# Shaping a nanobody against a bacterial HPt domain-containing protein

A lone tyrosine marks the helical site on this target, a bacterial HPt domain-containing protein, amid hydrophobic side chains bordered by charged ones. The binder is a nanobody, and residues are numbered sequentially along each chain rather than by an antibody scheme. Every structure and binding effect here is computed, not measured.

Target: MPTPDTTSPDRITVSIDRDLEDIVPIFLANRGKDVRTLRESLERKDFETIRMLGHRMKGDGGGYGFHTVSEIGGALELAAGRHDSPAIERLTHQLEDFLARVSVVYR

Starting nanobody: QLQLVESGGGLVQAGGSMRLSCAASGSIINYPMGWHRQAPGKQRELVAAIGRKATLYDDSVKGRFTISRDNTKNTVYLQMNSLKVEDTAVYYCARDVIVNGVVSDYWGQGTQVTVSS

Computed backbone of the complex, before any changes:
């Protein structure tokens, strides 16, 4: 049975060095785990965990060429520092949405 | 069924070095392999992963740890330099298979690394 490979007009294409092909799926899967951790931490008002995750995401996103992840991570770090629960909730949804829509092409 | 056996852990002073080994009972050449760790009271976390041509490191270990593999010996290594007390954990070798999210389908039993100040 054929299955659809991609979601049509709202796909987010990211071009990544082919040499990273083996590790990019691991990187993205870990960001999926981060969405769960962010939600659980926000429910407990554990802003320090959120700040640390945001800081890591900022660095890792940039390092592997996922600039949207880096920008969301930086914003999460700042929002956690000011205990901005509505901003954290919005940013967590943005990360989840990016992960659901991302389509990686290797160059 | 693949088996993974870690060795090389122990007690080391902060600033020191240690090399962990993970011997696999079968071929690992075409699989991403990883080192994970679990510190007391914390969740298990990925430390480093290695594919055919690329590596991935947690930010907390970049520049200090190096993952490598010897496919002829079916062995994965973690060279840990400039060790910190925060690196104290049980270290696990795993084969990292990506199926509907992160799935590590074979795990070693772990080796304790203790960094004293």
């Amino acid at each position: 049975m054929p299955t659809p490979d991609t979601t049509s007009p709202d796909r987010i294409t990211v071009s990544i060095d082919r040499d990273l092909e083996d590790i990019v799926p691991i990187f993205l899967a870990n960001r999926g785990k981060d969405v769960r951790t962010l939600r659980e931490s926000l429910e407990r008002k554990d802003f320090e965990t959120i700040r640390m995750l945001g800081h890591r995401m900022k660095g890792d996103g940039g390092g592997y060429g996922f600039h949207t992840v880096s920008e969301i991570g930086g914003a999460l770090e700042l929002a956690a520092g000011r205990h901005d629960s509505p901003a954290i909730e919005r940013l967590t949804h943005q990360l989840e949405d990016f992960l659901a829509r991302v389509s990686v092409v290797y160059r | 069924q693949l088996q993974l056996v870690e060795s090389g852990g122990g007690l080391v002073q902060a600033g020191g070095s240690m090399r962990l080994s993970c011997a696999a009972s079968g071929s690992i050449i075409n699989y991403p392999m990883g080192w994970h760790r679990q510190a007391p009271g914390k969740q298990r976390e990925l430390v480093a992963a290695i594919g055919r041509k690329a590596t991935l490191y947690d930010d907390s270990v970049k520049g200090r740890f190096t993952i490598s593999r010897d496919n002829t010996k079916n062995t994965v290594y973690l060279q840990m330099n400039s060790l910190k007390v925060e690196d104290t954990a049980v270290y696990y070798c795993a084969r990292d298979v990506i199926v509907n999210g992160v799935v590590s389908d074979y795990w070693g039993q772990g080796t304790q690394v203790t960094v004293s100040s």

Each candidate mutates the incumbent, the best nanobody so far.

## 1. G51R

G51, in CDR2, only grazes target D22 and I23. Is it true that G51R is predicted to bind more poorly than the starting design?

Prediction: Yes, far more poorly, with no reliable bound arrangement. There is probably too little room for arginine.

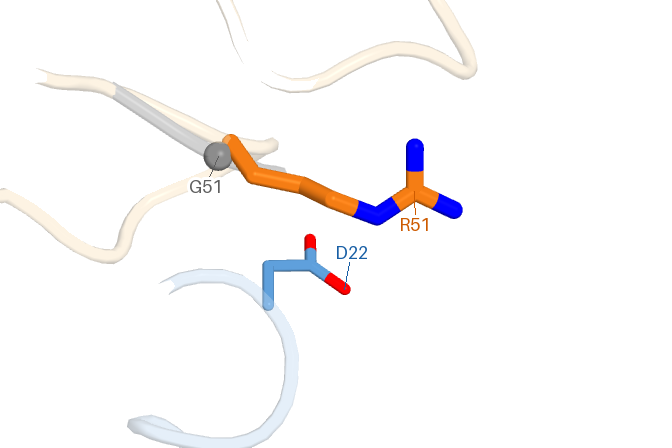
G51R overlaid on the earlier pose near target D22, with the old residue gray, the new one orange and the target blue. Only one of the repeated predictions is pictured each time, with dashes for its possible hydrogen bonds; the text goes by what most predictions agree on, which may be fewer bonds.

## 2. L56F+V102I

L56 in CDR2 rests against target I23, F27 and Y64, and V102 in CDR3 against target A29. Does L56F+V102I leave the modelled complex more firmly bound?

Prediction: No, much less firmly. The binder finds no convincing placement, and neither mutation can be blamed alone.

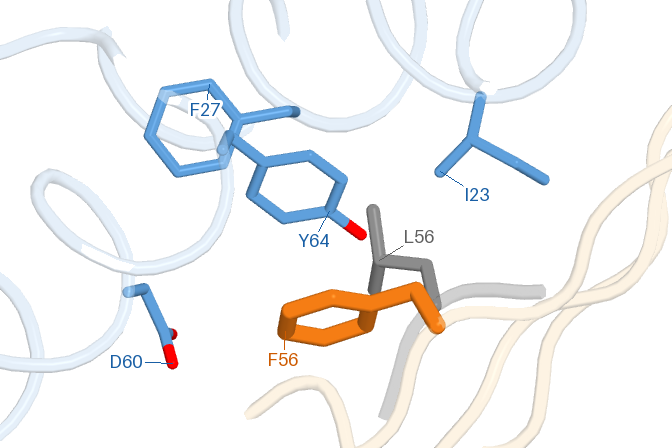
L56F beside target I23, F27, D60 and Y64.

## 3. L56I

Does L56I, changing only the leucine on target I23, F27 and Y64, strengthen the predicted hold?

Prediction: No, binding gets far weaker, and the docking becomes uncertain. Isoleucine is also hydrophobic but branches nearer the backbone, suggesting that shape matters here.

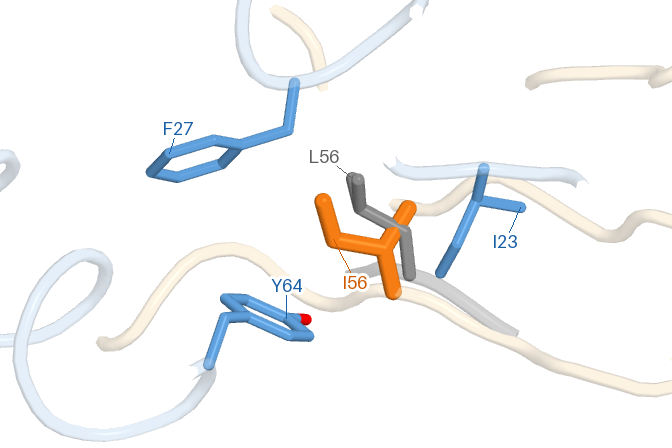
L56I beside target I23, F27 and Y64.

## 4. K53D

K53 in CDR2 leans on target D19 and forms a salt bridge with it. Where does K53D land relative to the incumbent?

Prediction: Far below it, without a dependable pose. Reversing the charge probably turns attraction to D19 into repulsion.

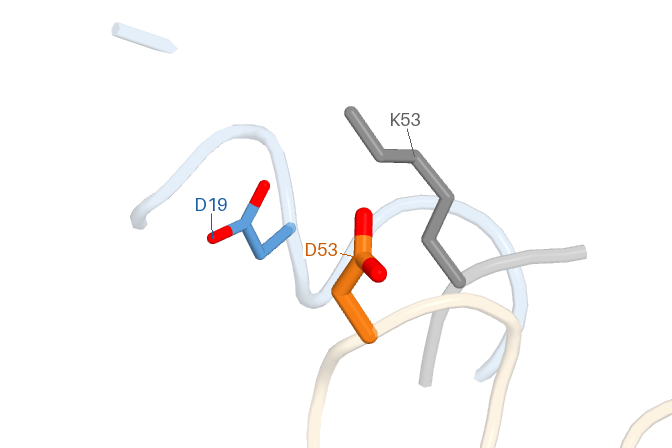
K53D near target D19.

## 5. L56H+I98V

L56 covers target I23, F27 and Y64, while I98 in CDR3 meets target P25 and I26. Would a colleague be right to expect poorer binding from L56H+I98V?

Prediction: Yes, much poorer, and no clear complex emerges. Polar histidine may suit the patch badly, or shorter valine may lose contact; their effects cannot be separated.

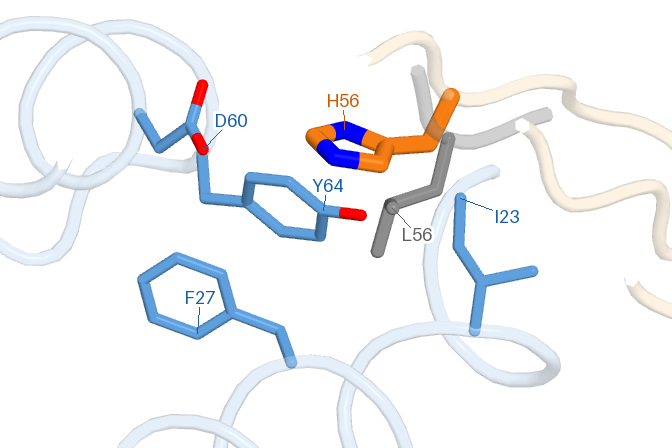
L56H beside target I23, F27, D60 and Y64.

## 6. P32E

P32 in CDR1 brushes target D22 and I26. Is the target expected to be held more firmly with P32E?

Prediction: No, far less firmly, with no trustworthy placement. Glutamate may repel D22, and losing proline may loosen the loop.

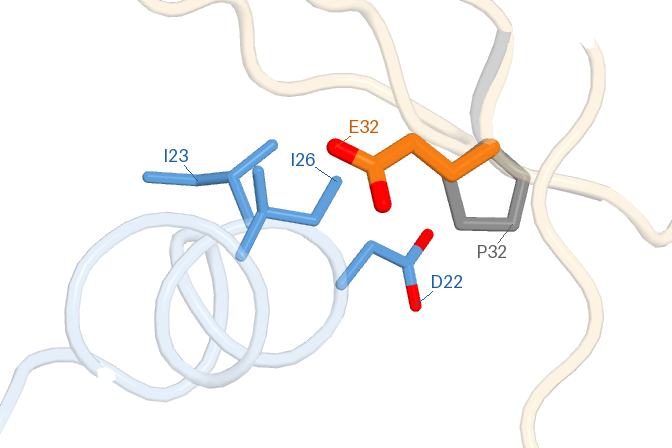
P32E overlaid on the earlier pose near target D22, I23 and I26.

## 7. V97D+D105E

Neither V97 nor D105, both in CDR3, touches the target consistently. Does V97D+D105E strengthen the computed hold?

Prediction: Yes, greatly, and this candidate becomes the incumbent. E105 forms a salt bridge with target K33, plausibly through its longer reach, while D97 makes no lasting contact. Binder Q43 gains a hydrogen bond to target E40, and binder L46 and A49 settle against target N30 and I26, respectively. Binder K62 loses its bridge to target D60. The credit belongs to the pair.

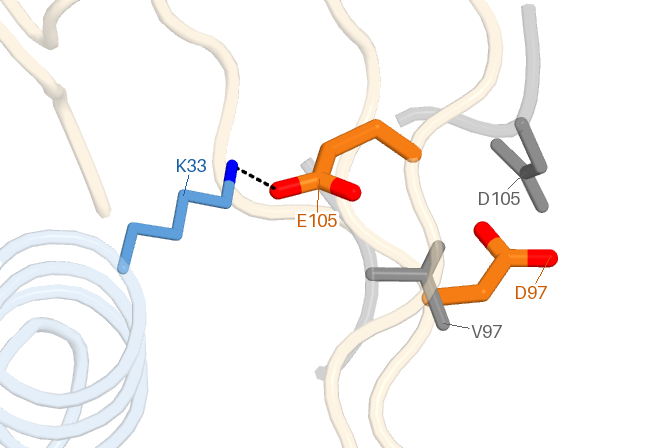
V97D+D105E with target K33.

## 8. Y57D

Y57 in CDR2 makes a backbone hydrogen bond to target Y64. How does Y57D compare with the incumbent?

Prediction: It lands far below. The backbone bond survives and binder R52 gains a salt bridge to target E21, but binder Q43 loses its bond to target E40. These changes do not clearly explain the drop.

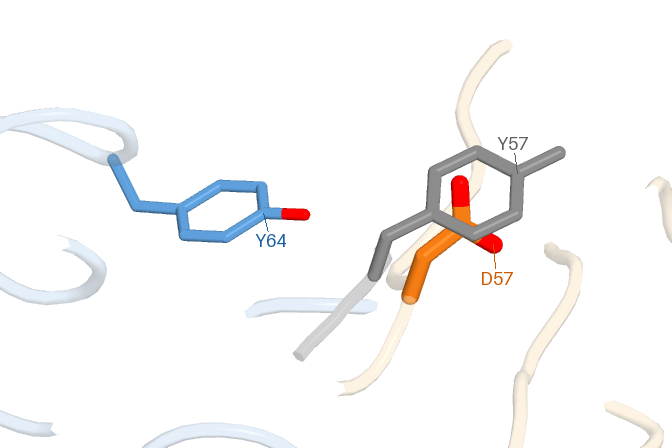
Y57D near target Y64.

## 9. D96Y

D96 in CDR3 lies against target I26. Is it true that D96Y binds more poorly in the model?

Prediction: No, it binds more strongly and is carried forward. Y96 still contacts I26, and an aromatic ring probably suits that hydrophobic neighbour better than a carboxylate does.

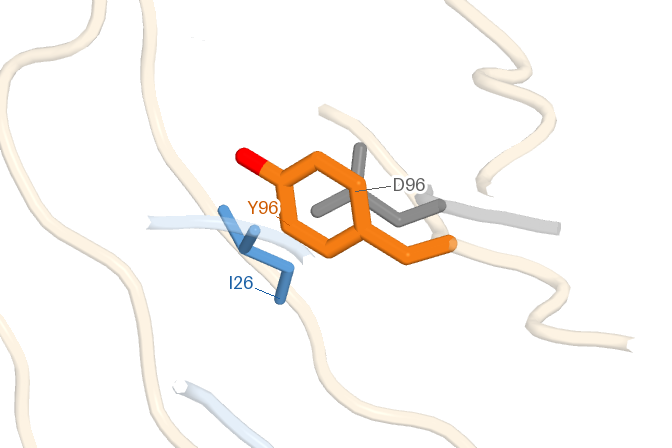
D96Y against target I26.

## 10. L56M+V103K

L56 sits on target I23, F27 and Y64, and V103 in CDR3 on target P25 and A29. Should we expect a firmer grip from L56M+V103K?

Prediction: No, a looser one. M56 keeps leucine's partners and adds target I26, but K103 has no stable contact. Binder P32 and D59 leave target D22 and R56, respectively, and binder K53 loses its bridge to target D19. Losing valine's hydrophobic contact may contribute, though neither mutation is isolated.

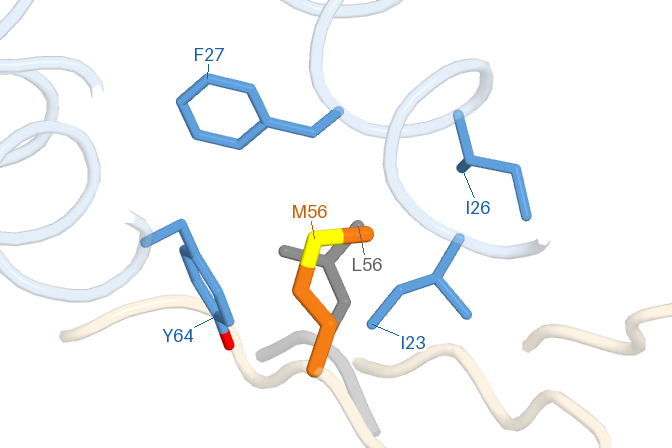
L56M beside target I23, I26, F27 and Y64.

## 11. A54G

A54 in CDR2 touches target L20. Does A54G strengthen predicted binding?

Prediction: No, binding stays roughly where it was, and the incumbent remains. G54 makes a backbone-to-backbone hydrogen bond with target D19. Among other shifts, binder L46 and A49 lose contact with target I26, so gains and losses may cancel.

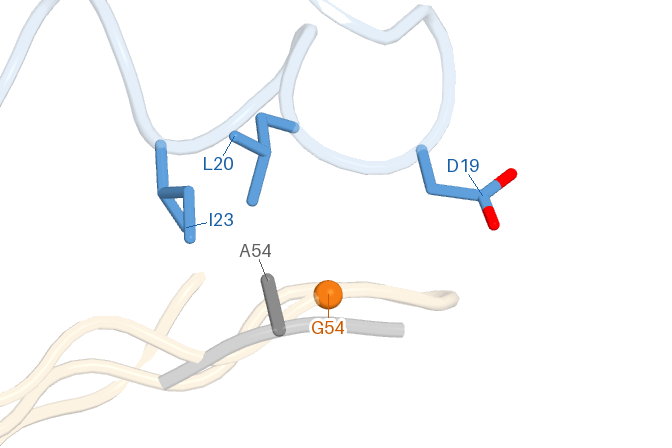
A54G near target D19, L20 and I23.

## 12. A54Y

Where does A54Y, replacing the same alanine on target L20, land relative to the incumbent?

Prediction: Far below it. Y54 touches target D19 and L20, and binder I98 gains contact with target D22. The added contacts do not explain the loss, although the ring may be hard to accommodate.

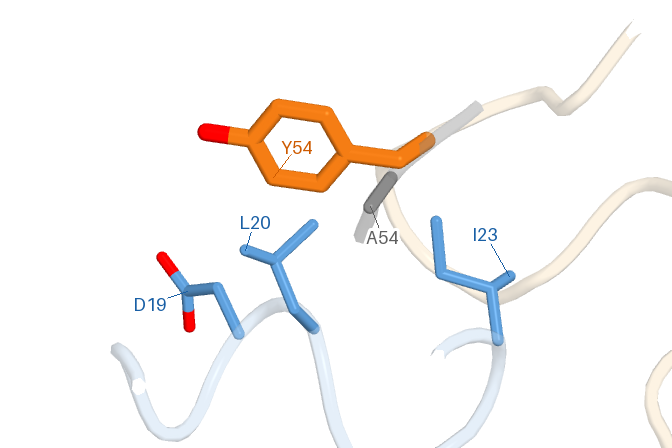
A54Y near target D19, L20 and I23.

## 13. G51P+R52T

G51 skims target D22 and I23, while its CDR2 neighbour R52 makes a salt bridge and a backbone hydrogen bond to D22. Is it fair to expect poorer binding from G51P+R52T?

Prediction: Yes, far poorer, with no credible docked structure. Proline may distort the loop, and threonine cannot form the bridge, but their shares are unknown.

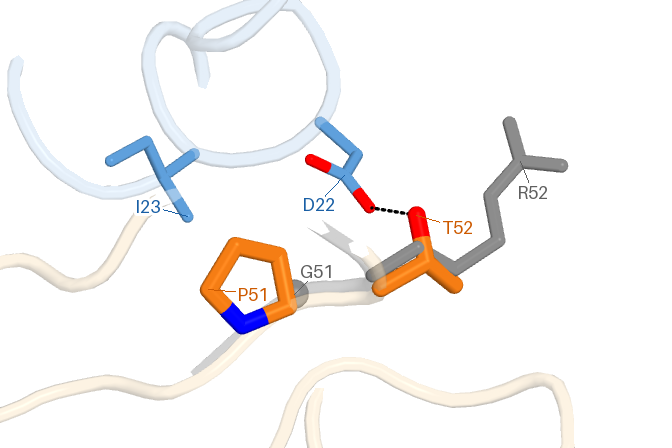
G51P+R52T near target D22 and I23.

## 14. R52N+E105Y

Binder R52 and E105 form salt bridges with target D22 and K33, respectively. Does R52N+E105Y leave the target more firmly bound in the model?

Prediction: No, about as firmly, so the incumbent stays. Both bridges disappear, N52 keeps the backbone bond to D22, and Y105 just reaches target A29. Binder R44 gains a backbone hydrogen bond to K33, which may partly compensate.

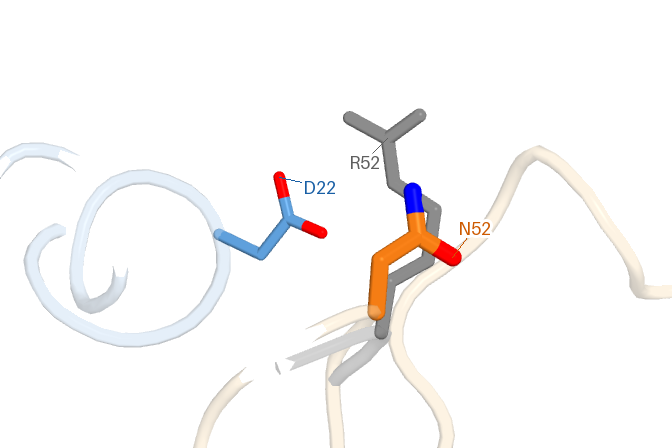
R52N near target D22.

## 15. L56W

Does L56W, replacing the leucine against target I23, F27 and Y64, strengthen the expected hold?

Prediction: No, binding is comparable, and leucine is kept. W56 retains those partners, reaches target D60 and hydrogen-bonds to Y64. Binder K53 loses its bridge to target D19 and binder Y57 its backbone bond to Y64, perhaps offsetting the gains.

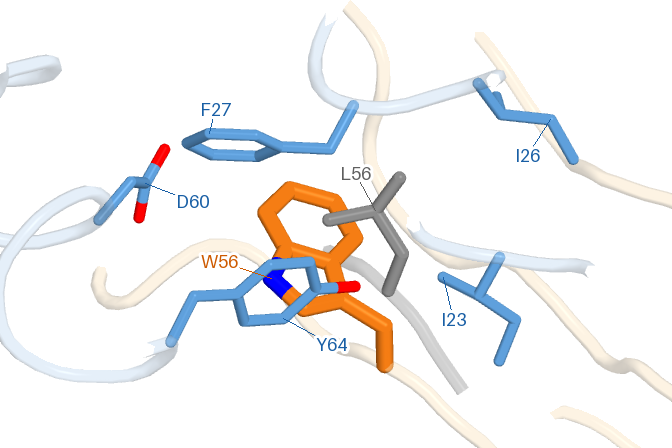
L56W beside target I23, I26, F27, D60 and Y64.

## 16. A54N+Y96I

Binder A54 meets target L20, and binder Y96 meets target I26. Where does A54N+Y96I stand against the incumbent?

Prediction: Far below it. Both contacts persist and N54 hydrogen-bonds to the backbone of target D19, but binder L46 leaves I26. Extra bulk at 54, the missing ring at 96, or both could be responsible.

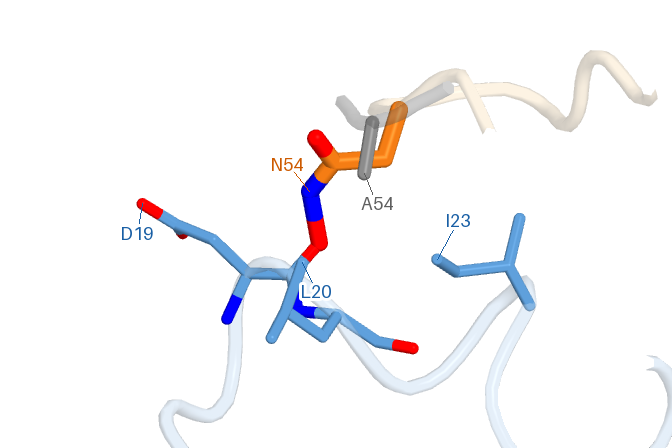
A54N near target D19, L20 and I23.

## 17. A54W

Is it true that A54W, replacing the alanine beside target L20, is predicted to bind more poorly?

Prediction: Yes, far more poorly, and its position on the target is unresolved. Tryptophan is probably too large, consistent with the other mutations here.

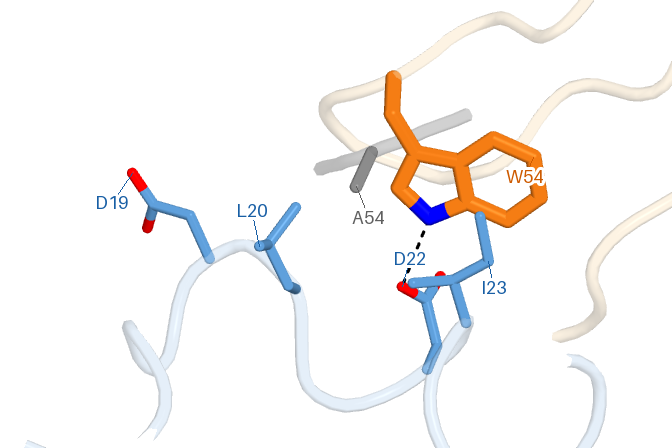
A54W near target D19, L20, D22 and I23.

## What does this target want from a binder?

The best design overall carries D96Y+V97D+D105E. It is predicted to bind far better than the start, with a confidently modelled interface.

Final nanobody: QLQLVESGGGLVQAGGSMRLSCAASGSIINYPMGWHRQAPGKQRELVAAIGRKATLYDDSVKGRFTISRDNTKNTVYLQMNSLKVEDTAVYYCARYDIVNGVVSEYWGQGTQVTVSS

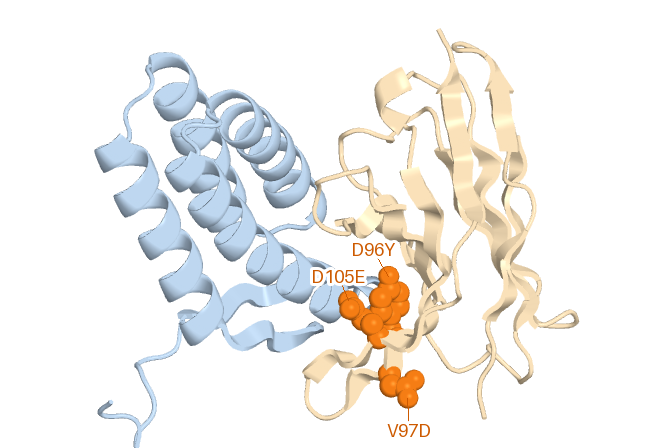
The final complex, with the target pale blue, the binder pale orange and the side chains of D96Y+V97D+D105E as orange spheres.

The predictions favor well-fitted hydrophobic cover for target I23, I26, F27 and Y64. At binder position 56, leucine works and tryptophan matches it, while isoleucine fares badly, so shape seems to matter more than size. Tyrosine is preferred to aspartate at 96, against target I26. Binder I98 and V103 extend the nonpolar contact over target P25 and A29.

In CDR2, they favor glycine at 51, alanine or glycine at 54, lysine at 53 facing target D19, and tyrosine at 57. In CDR3, D97 and E105 are favored as a pair, although the salt bridges from binder R52 and E105 appear replaceable. The framework also takes part, with binder Q43, E45 and L46 meeting target E40, R56 and N30, respectively.

The predictions argue against bulky side chains at binder positions 51 and 54, and against acidic ones at 32, 53 and 57. Added contacts alone are a poor guide to a better design.